# Nanobody substitutions against a death-on-curing family toxin

The target is a type II toxin-antitoxin system death-on-curing family toxin from Candidatus Aenigmatarchaeota archaeon.

Target sequence: MKIEYPSVDDIINANKKAVELLRATKAEKHEILAPKYKIEEIIEKAKGCEGSIKKKAAFLLVEINRKHLFASANKRTSFLVSADFLLANEGKIPLKRKEDVKFLIEIREGKRDLEEVIRWLDG

Starting nanobody, numbered sequentially: QVQLVESGGALVQPGGSLRLSCAASGFTLSLYPVRWYRQAPGKEREWVAGMGIVMPSPSYEDSVKGRFTISRDDARNTVYLQMNSLKPEDTAVYYCNVAMDGEYWGQGTQVTVSS

Every structure and binding outcome here is computed, and none is measured.

## Trial 1: Leu31 to Asp and Ile53 to Val

Do these substitutions sacrifice predicted binding strength?

Prediction: No, strength improves, and this becomes the working design. In CDR1, Asp31 keeps the contact with target Leu21 and adds a salt bridge to target Lys17. In CDR2, Val53 retains isoleucine's contacts with target Lys17, Leu80 and Asp84. The charge pair may help, but neither substitution is tested alone.

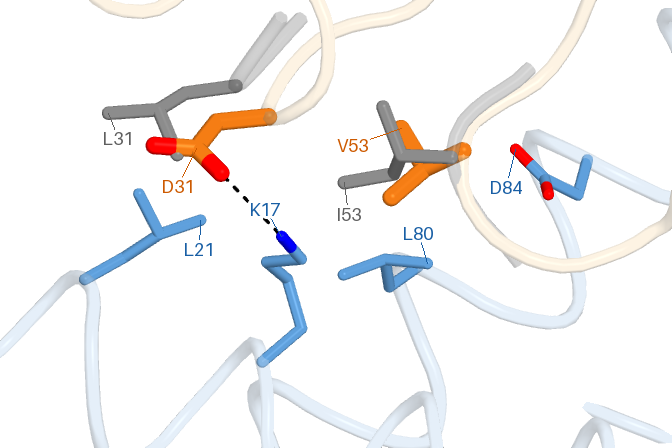
Leu31 to Asp and Ile53 to Val (old side chains gray, new orange), with target Lys17, Leu21, Leu80 and Asp84 (blue). These views use one predicted model apiece and draw its polar contacts as dashes; some don't hold up in repeat predictions, and the text doesn't count them.

## Trial 2: Tyr32 to Phe and Arg35 to Leu

Is this variant expected to bind less or more avidly than the working design?

Prediction: Less avidly, so it is dropped. Phe32 loses tyrosine's faint contact with target Leu21. Leu35 keeps target Leu87 but trades Leu95 for Ile93. Either the missing hydroxyl or the missing charge could matter.

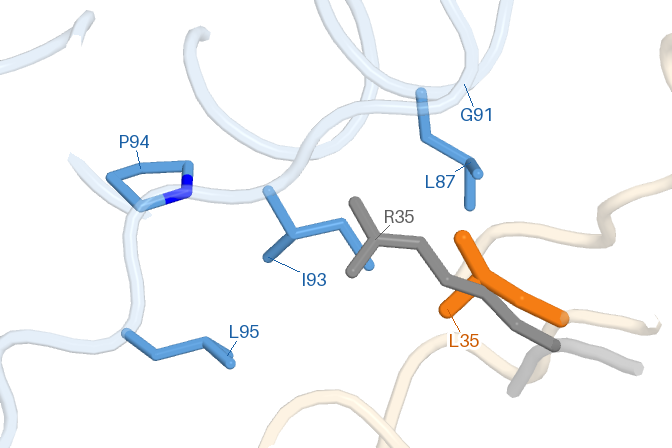
Arg35 to Leu, with target Leu87, Ile93 and Leu95.

## Trial 3: Met55 to Trp

Does this variant gain or lose modelled affinity?

Prediction: It loses a great deal. Binder Met55 lies against target Glu4, Tyr5, Pro6, Asp10, Asp84 and Phe85. Tryptophan keeps the backbone hydrogen bond to Asp84 and reaches Val81, but gives up Glu4 and Tyr5. A flexible chain probably fits here better than a broad, rigid ring.

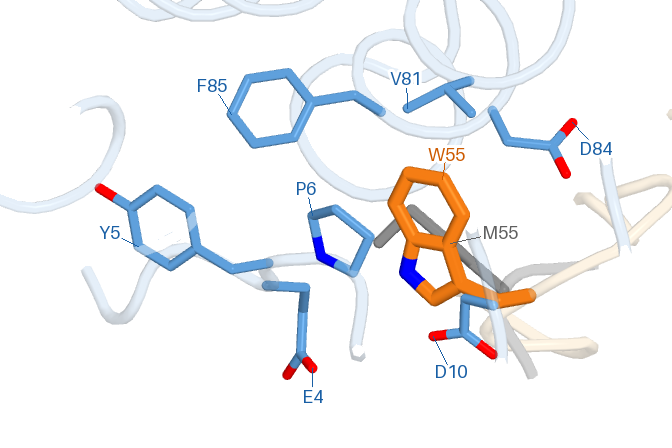
Met55 to Trp, with target Glu4, Tyr5, Val81 and Asp84.

## Trial 4: Ser30 to Gly and Asp31 to Leu

Does this pair sacrifice computed binding strength?

Prediction: Yes, strength is sacrificed. Leu31 rests against target Lys17 and Leu21 but cannot form the salt bridge, while binder position 30 only grazes Lys17 either way. The lost charge pair is a plausible cause, though glycine may also loosen the loop.

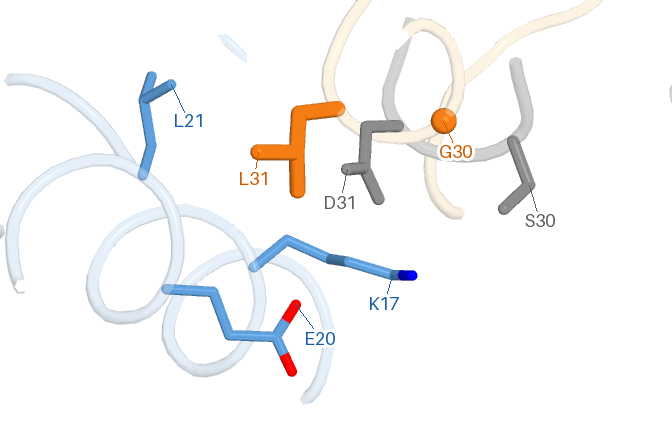
Ser30 to Gly and Asp31 to Leu, with target Lys17, Glu20 and Leu21.

## Trial 5: Arg35 to Lys and Glu103 to Gln

Would you expect less or more avid binding from this pair?

Prediction: Less avid binding. Lys35 holds target Leu87 but loses Leu95, and neutral Gln103 in CDR3 forfeits a salt bridge to target Arg97. Both substitutions look conservative, yet each removes a contact that may contribute.

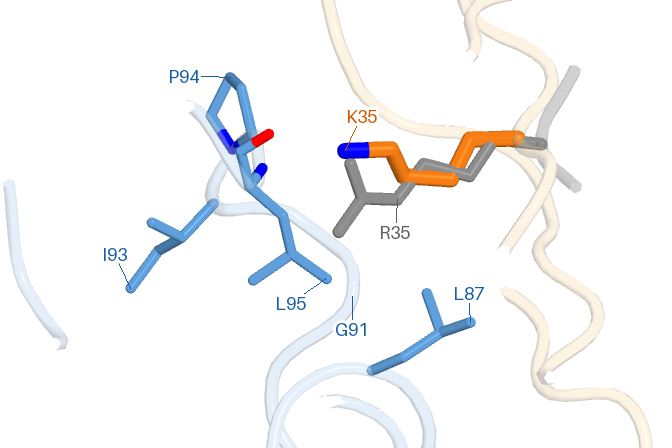
Arg35 to Lys, with target Leu87 and Leu95.

## Trial 6: Tyr32 to Gly

Is predicted affinity gained or lost with glycine here?

Prediction: Affinity is lost. Binder Tyr32 only brushes target Leu21, and removing its ring brings mixed contact changes elsewhere. The contacts offer no clear explanation, although the ring may support the shape of CDR1.

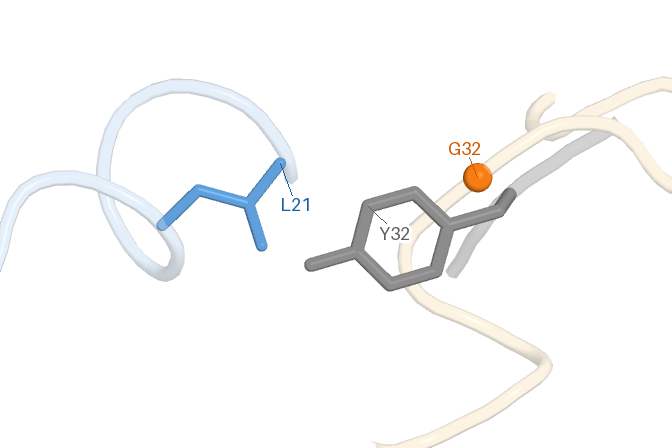
Tyr32 to Gly, with target Leu21.

## Trial 7: Gly52 to Asn

Does this substitution sacrifice modelled binding strength?

Prediction: Yes, severely. Binder Gly52 lightly touches target Asp84 and Leu87, and with asparagine the nanobody cannot be placed reliably. The loop may need glycine's small size or unusual backbone freedom.

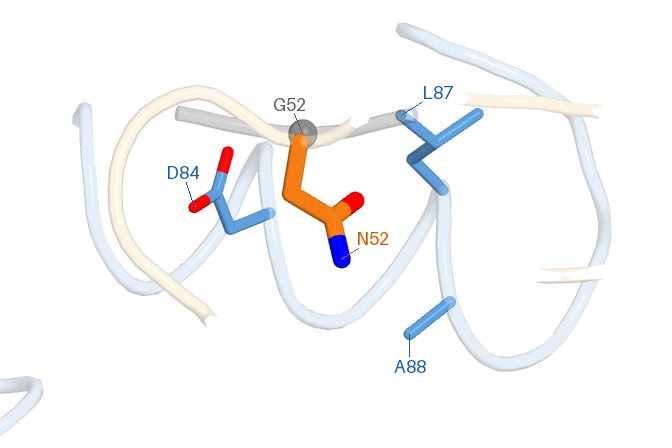
Gly52 to Asn, with target Asp84, Leu87 and Ala88.

## Trial 8: Met51 to Ile and Val54 to His

Is this variant predicted to bind less or more avidly?

Prediction: Far less avidly, and no dependable binding arrangement emerges. Binder Val54 sits against target Asn13 and Ala14, whereas binder Met51 just grazes target Leu87. Histidine may crowd the target helix, but isoleucine could also disturb CDR2.

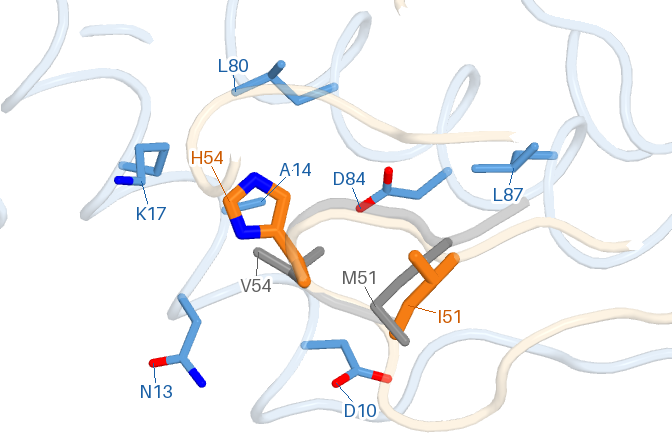
Met51 to Ile and Val54 to His, with target Asn13, Ala14, Asp84 and Leu87.

## Trial 9: Asp31 to Phe

Does this variant gain or lose computed affinity?

Prediction: It gains affinity and becomes the working design. Phe31 gives up the salt bridge but spreads across target Lys17, Glu20 and Leu21, while binder Ser30 gains a hydrogen bond to Lys17. Lysine and glutamate have nonpolar stems, and covering these along with leucine apparently outweighs the charge pair.

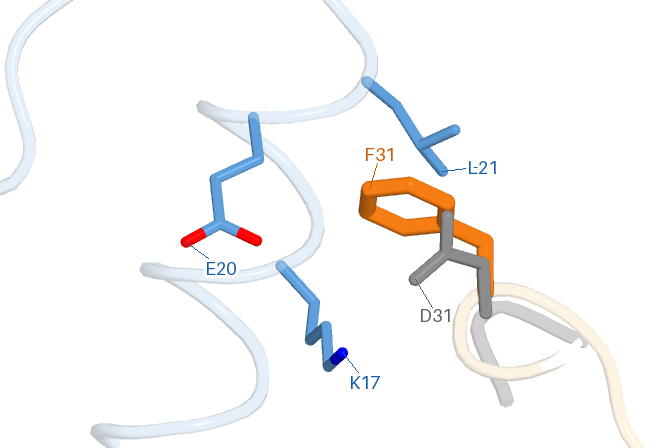
Asp31 to Phe, with target Lys17, Glu20 and Leu21.

## Trial 10: Gly50 to Lys and Gly102 to Tyr

Do these substitutions cost predicted binding strength?

Prediction: Yes, a great deal, and the binder's placement becomes uncertain. The two glycines skim target Leu87 and Lys98, respectively. A large side chain at either site could clash or reshape its loop.

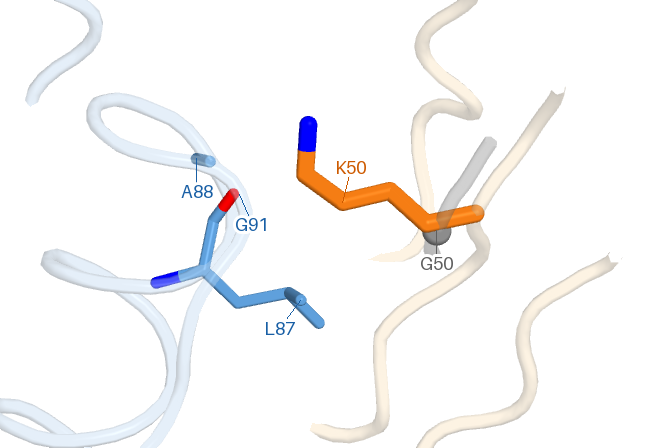
Gly50 to Lys, with target Leu87, Ala88 and Gly91.

## Trial 11: Tyr32 to Phe and Pro56 to Ala

Should we expect this variant to bind less or more avidly?

Prediction: Far less avidly. Phe32 brushes target Leu21 as tyrosine does, and Ala56 loses only a faint contact with target Asp10. Such small differences do not explain the drop. Proline's rigidity or tyrosine's hydroxyl may help organize the loops.

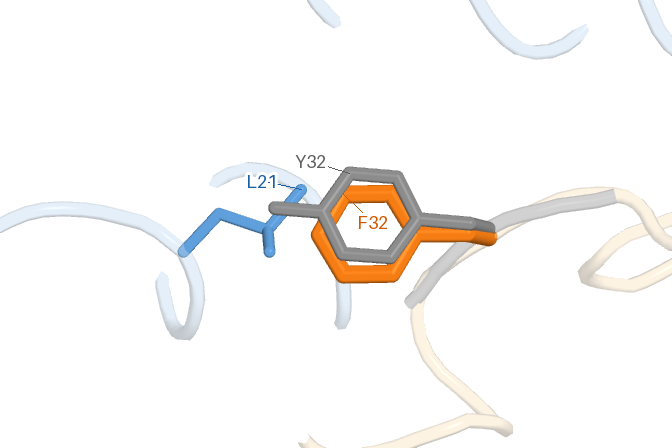
Tyr32 to Phe, with target Leu21.

## Trial 12: Tyr32 to Val and Asp101 to Leu

Is modelled affinity gained or lost with this pair?

Prediction: Much affinity is lost. Val32 meets target Leu21, and binder Leu101 contacts target Val101 in place of a backbone hydrogen bond to target Lys98. The nanobody shifts, also losing hydrogen bonds to target Lys17 and Glu4. The new nonpolar contacts apparently cannot compensate.

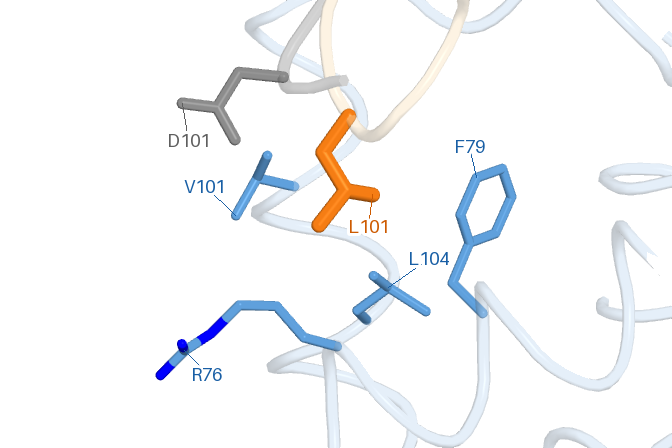
Asp101 to Leu, with the old binder overlaid on the new pose, beside target Arg76, Phe79, Val101 and Leu104.

## Trial 13: Tyr32 to Asn and Arg35 to Glu

Does this pair sacrifice computed binding strength?

Prediction: Yes, heavily. Asn32 has no stable target contact, while Glu35 exchanges arginine's light contacts for a hydrogen bond to the backbone of target Ile93. Binder Ser30, Met55 and Ser57 each lose a contact, which may outweigh the gains.

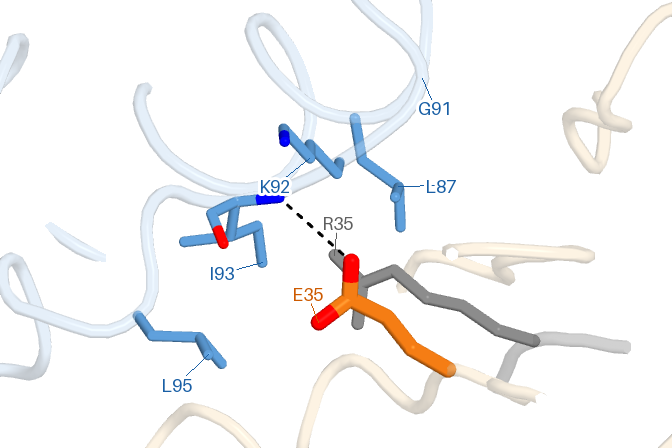
Arg35 to Glu, with target Leu87, Ile93 and Leu95.

## Trial 14: Thr28 to Asp and Pro33 to Ala

Is this variant expected to bind less or more avidly?

Prediction: More avidly, and both substitutions enter the working design. Before and after, position 28 has no lasting target contact and position 33 only grazes target Leu87. The benefit may be indirect, since binder Ser30 adds a backbone hydrogen bond to target Lys17 and binder Arg35 settles against Leu87.

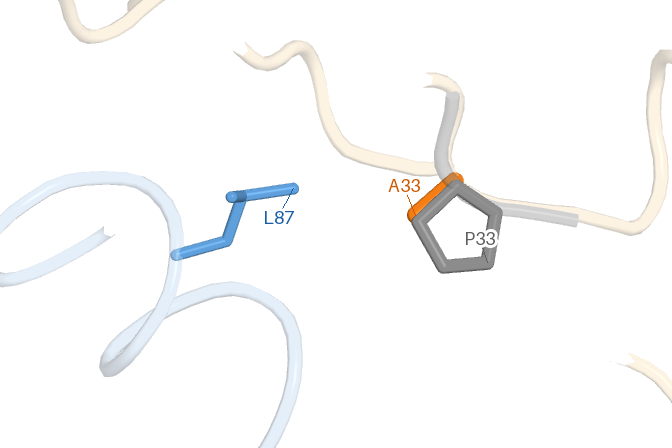
Pro33 to Ala, with target Leu87.

## Trial 15: Tyr32 to Ile

Does this variant gain or lose predicted affinity?

Prediction: It loses affinity sharply. The slight contact with target Leu21 disappears, as does a hydrogen bond from binder Ser30 to target Lys17. Hydrophobicity alone seems insufficient, consistent with tyrosine positioning its neighbors.

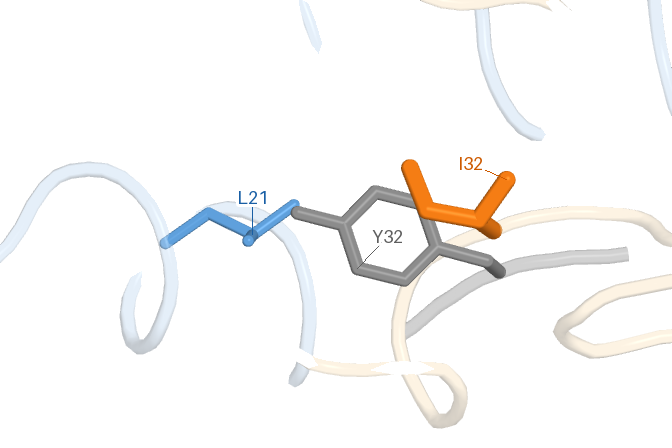
Tyr32 to Ile, with target Leu21.

## Trial 16: Gly52 to Asn

In the current working design, does this substitution sacrifice modelled binding strength?

Prediction: Yes, again severely. This time Asn52 lies against target Asp84 and Leu87, but hydrogen bonds from binder Ser30 to target Lys17 and binder Ser57 to target Glu4 vanish. Accommodating the side chain may displace other parts of the interface.

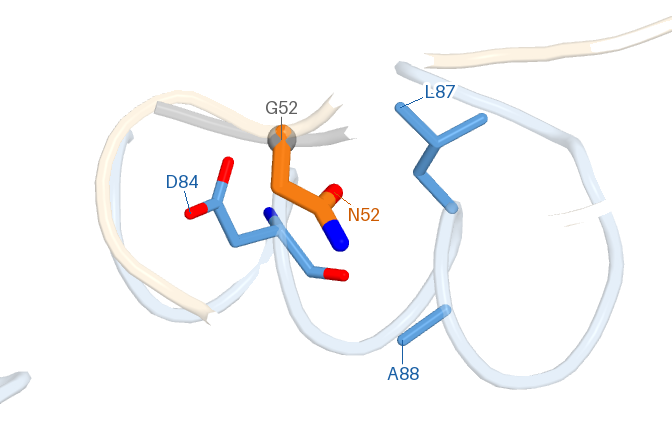
Gly52 to Asn, with target Asp84, Leu87 and Ala88.

## Trial 17: Phe31 to Ser

Would you expect less or more avid binding with serine here?

Prediction: Far less avid binding. Ser31 scarcely reaches target Lys17 and Leu21 and misses Glu20, while binder Ser30 loses its backbone hydrogen bond to Lys17. Serine offers neither a ring's surface nor aspartate's charge, which probably explains the loss.

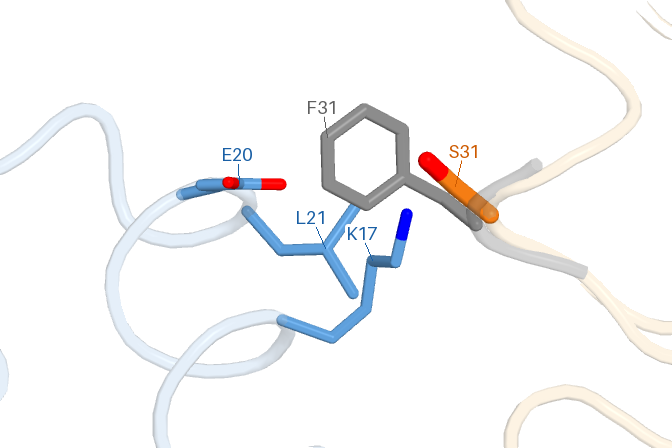
Phe31 to Ser, with target Lys17, Glu20 and Leu21.

## Trial 18: Gly50 to Met and Gly52 to Arg

Does this pair raise or lower computed affinity?

Prediction: It lowers affinity greatly, leaving no trustworthy model of the complex. Both glycines lie beside target Leu87, where long side chains may lack room, though their effects cannot be separated.

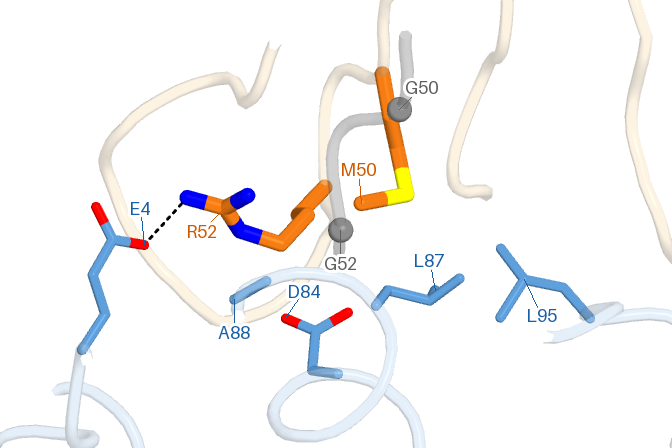
Gly50 to Met and Gly52 to Arg, with target Asp84, Leu87 and Ala88.

## What this target wants from a binder

The best design comes from trial 14 and is predicted to bind far better than the start. Its net substitutions are Thr28 to Asp, Leu31 to Phe, Pro33 to Ala and Ile53 to Val.

Final sequence: QVQLVESGGALVQPGGSLRLSCAASGFDLSFYAVRWYRQAPGKEREWVAGMGVVMPSPSYEDSVKGRFTISRDDARNTVYLQMNSLKPEDTAVYYCNVAMDGEYWGQGTQVTVSS

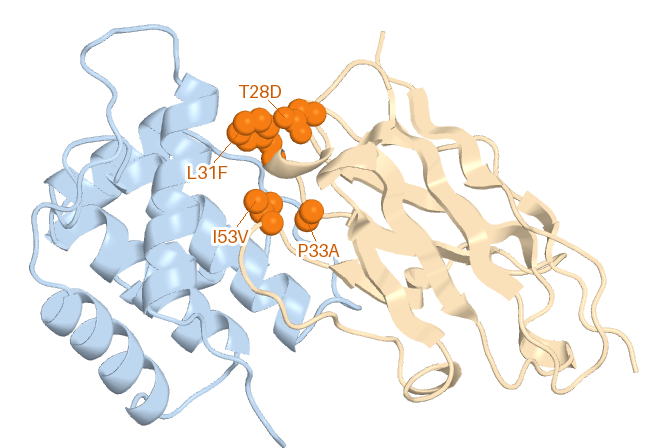
The final complex, with the target pale blue, the binder pale orange and side chains that differ from the start as orange spheres.

The predictions favor a CDR2 in which Val53, Val54 and Met55 all form backbone hydrogen bonds to target Asp84. The compact valines meet the target's helices, and the flexible methionine reaches its N-terminal loop. Binder Ser57 and Ser59 add hydrogen bonds to target Glu4 and the Leu87 backbone, while framework Trp47 covers target Gly91 and Lys92.

In CDR1, they favor an aromatic ring at position 31 across target Lys17, Glu20 and Leu21, with Ser30 hydrogen bonding beside it. They also favor keeping Tyr32, despite its slight contact, and more tentatively Arg35, which is only changed in pairs. The changes to avoid, by these predictions, are serine at 31, tryptophan at 55 and a larger residue in place of Gly52, with paired trials also cautioning against bulk at 50 and 54.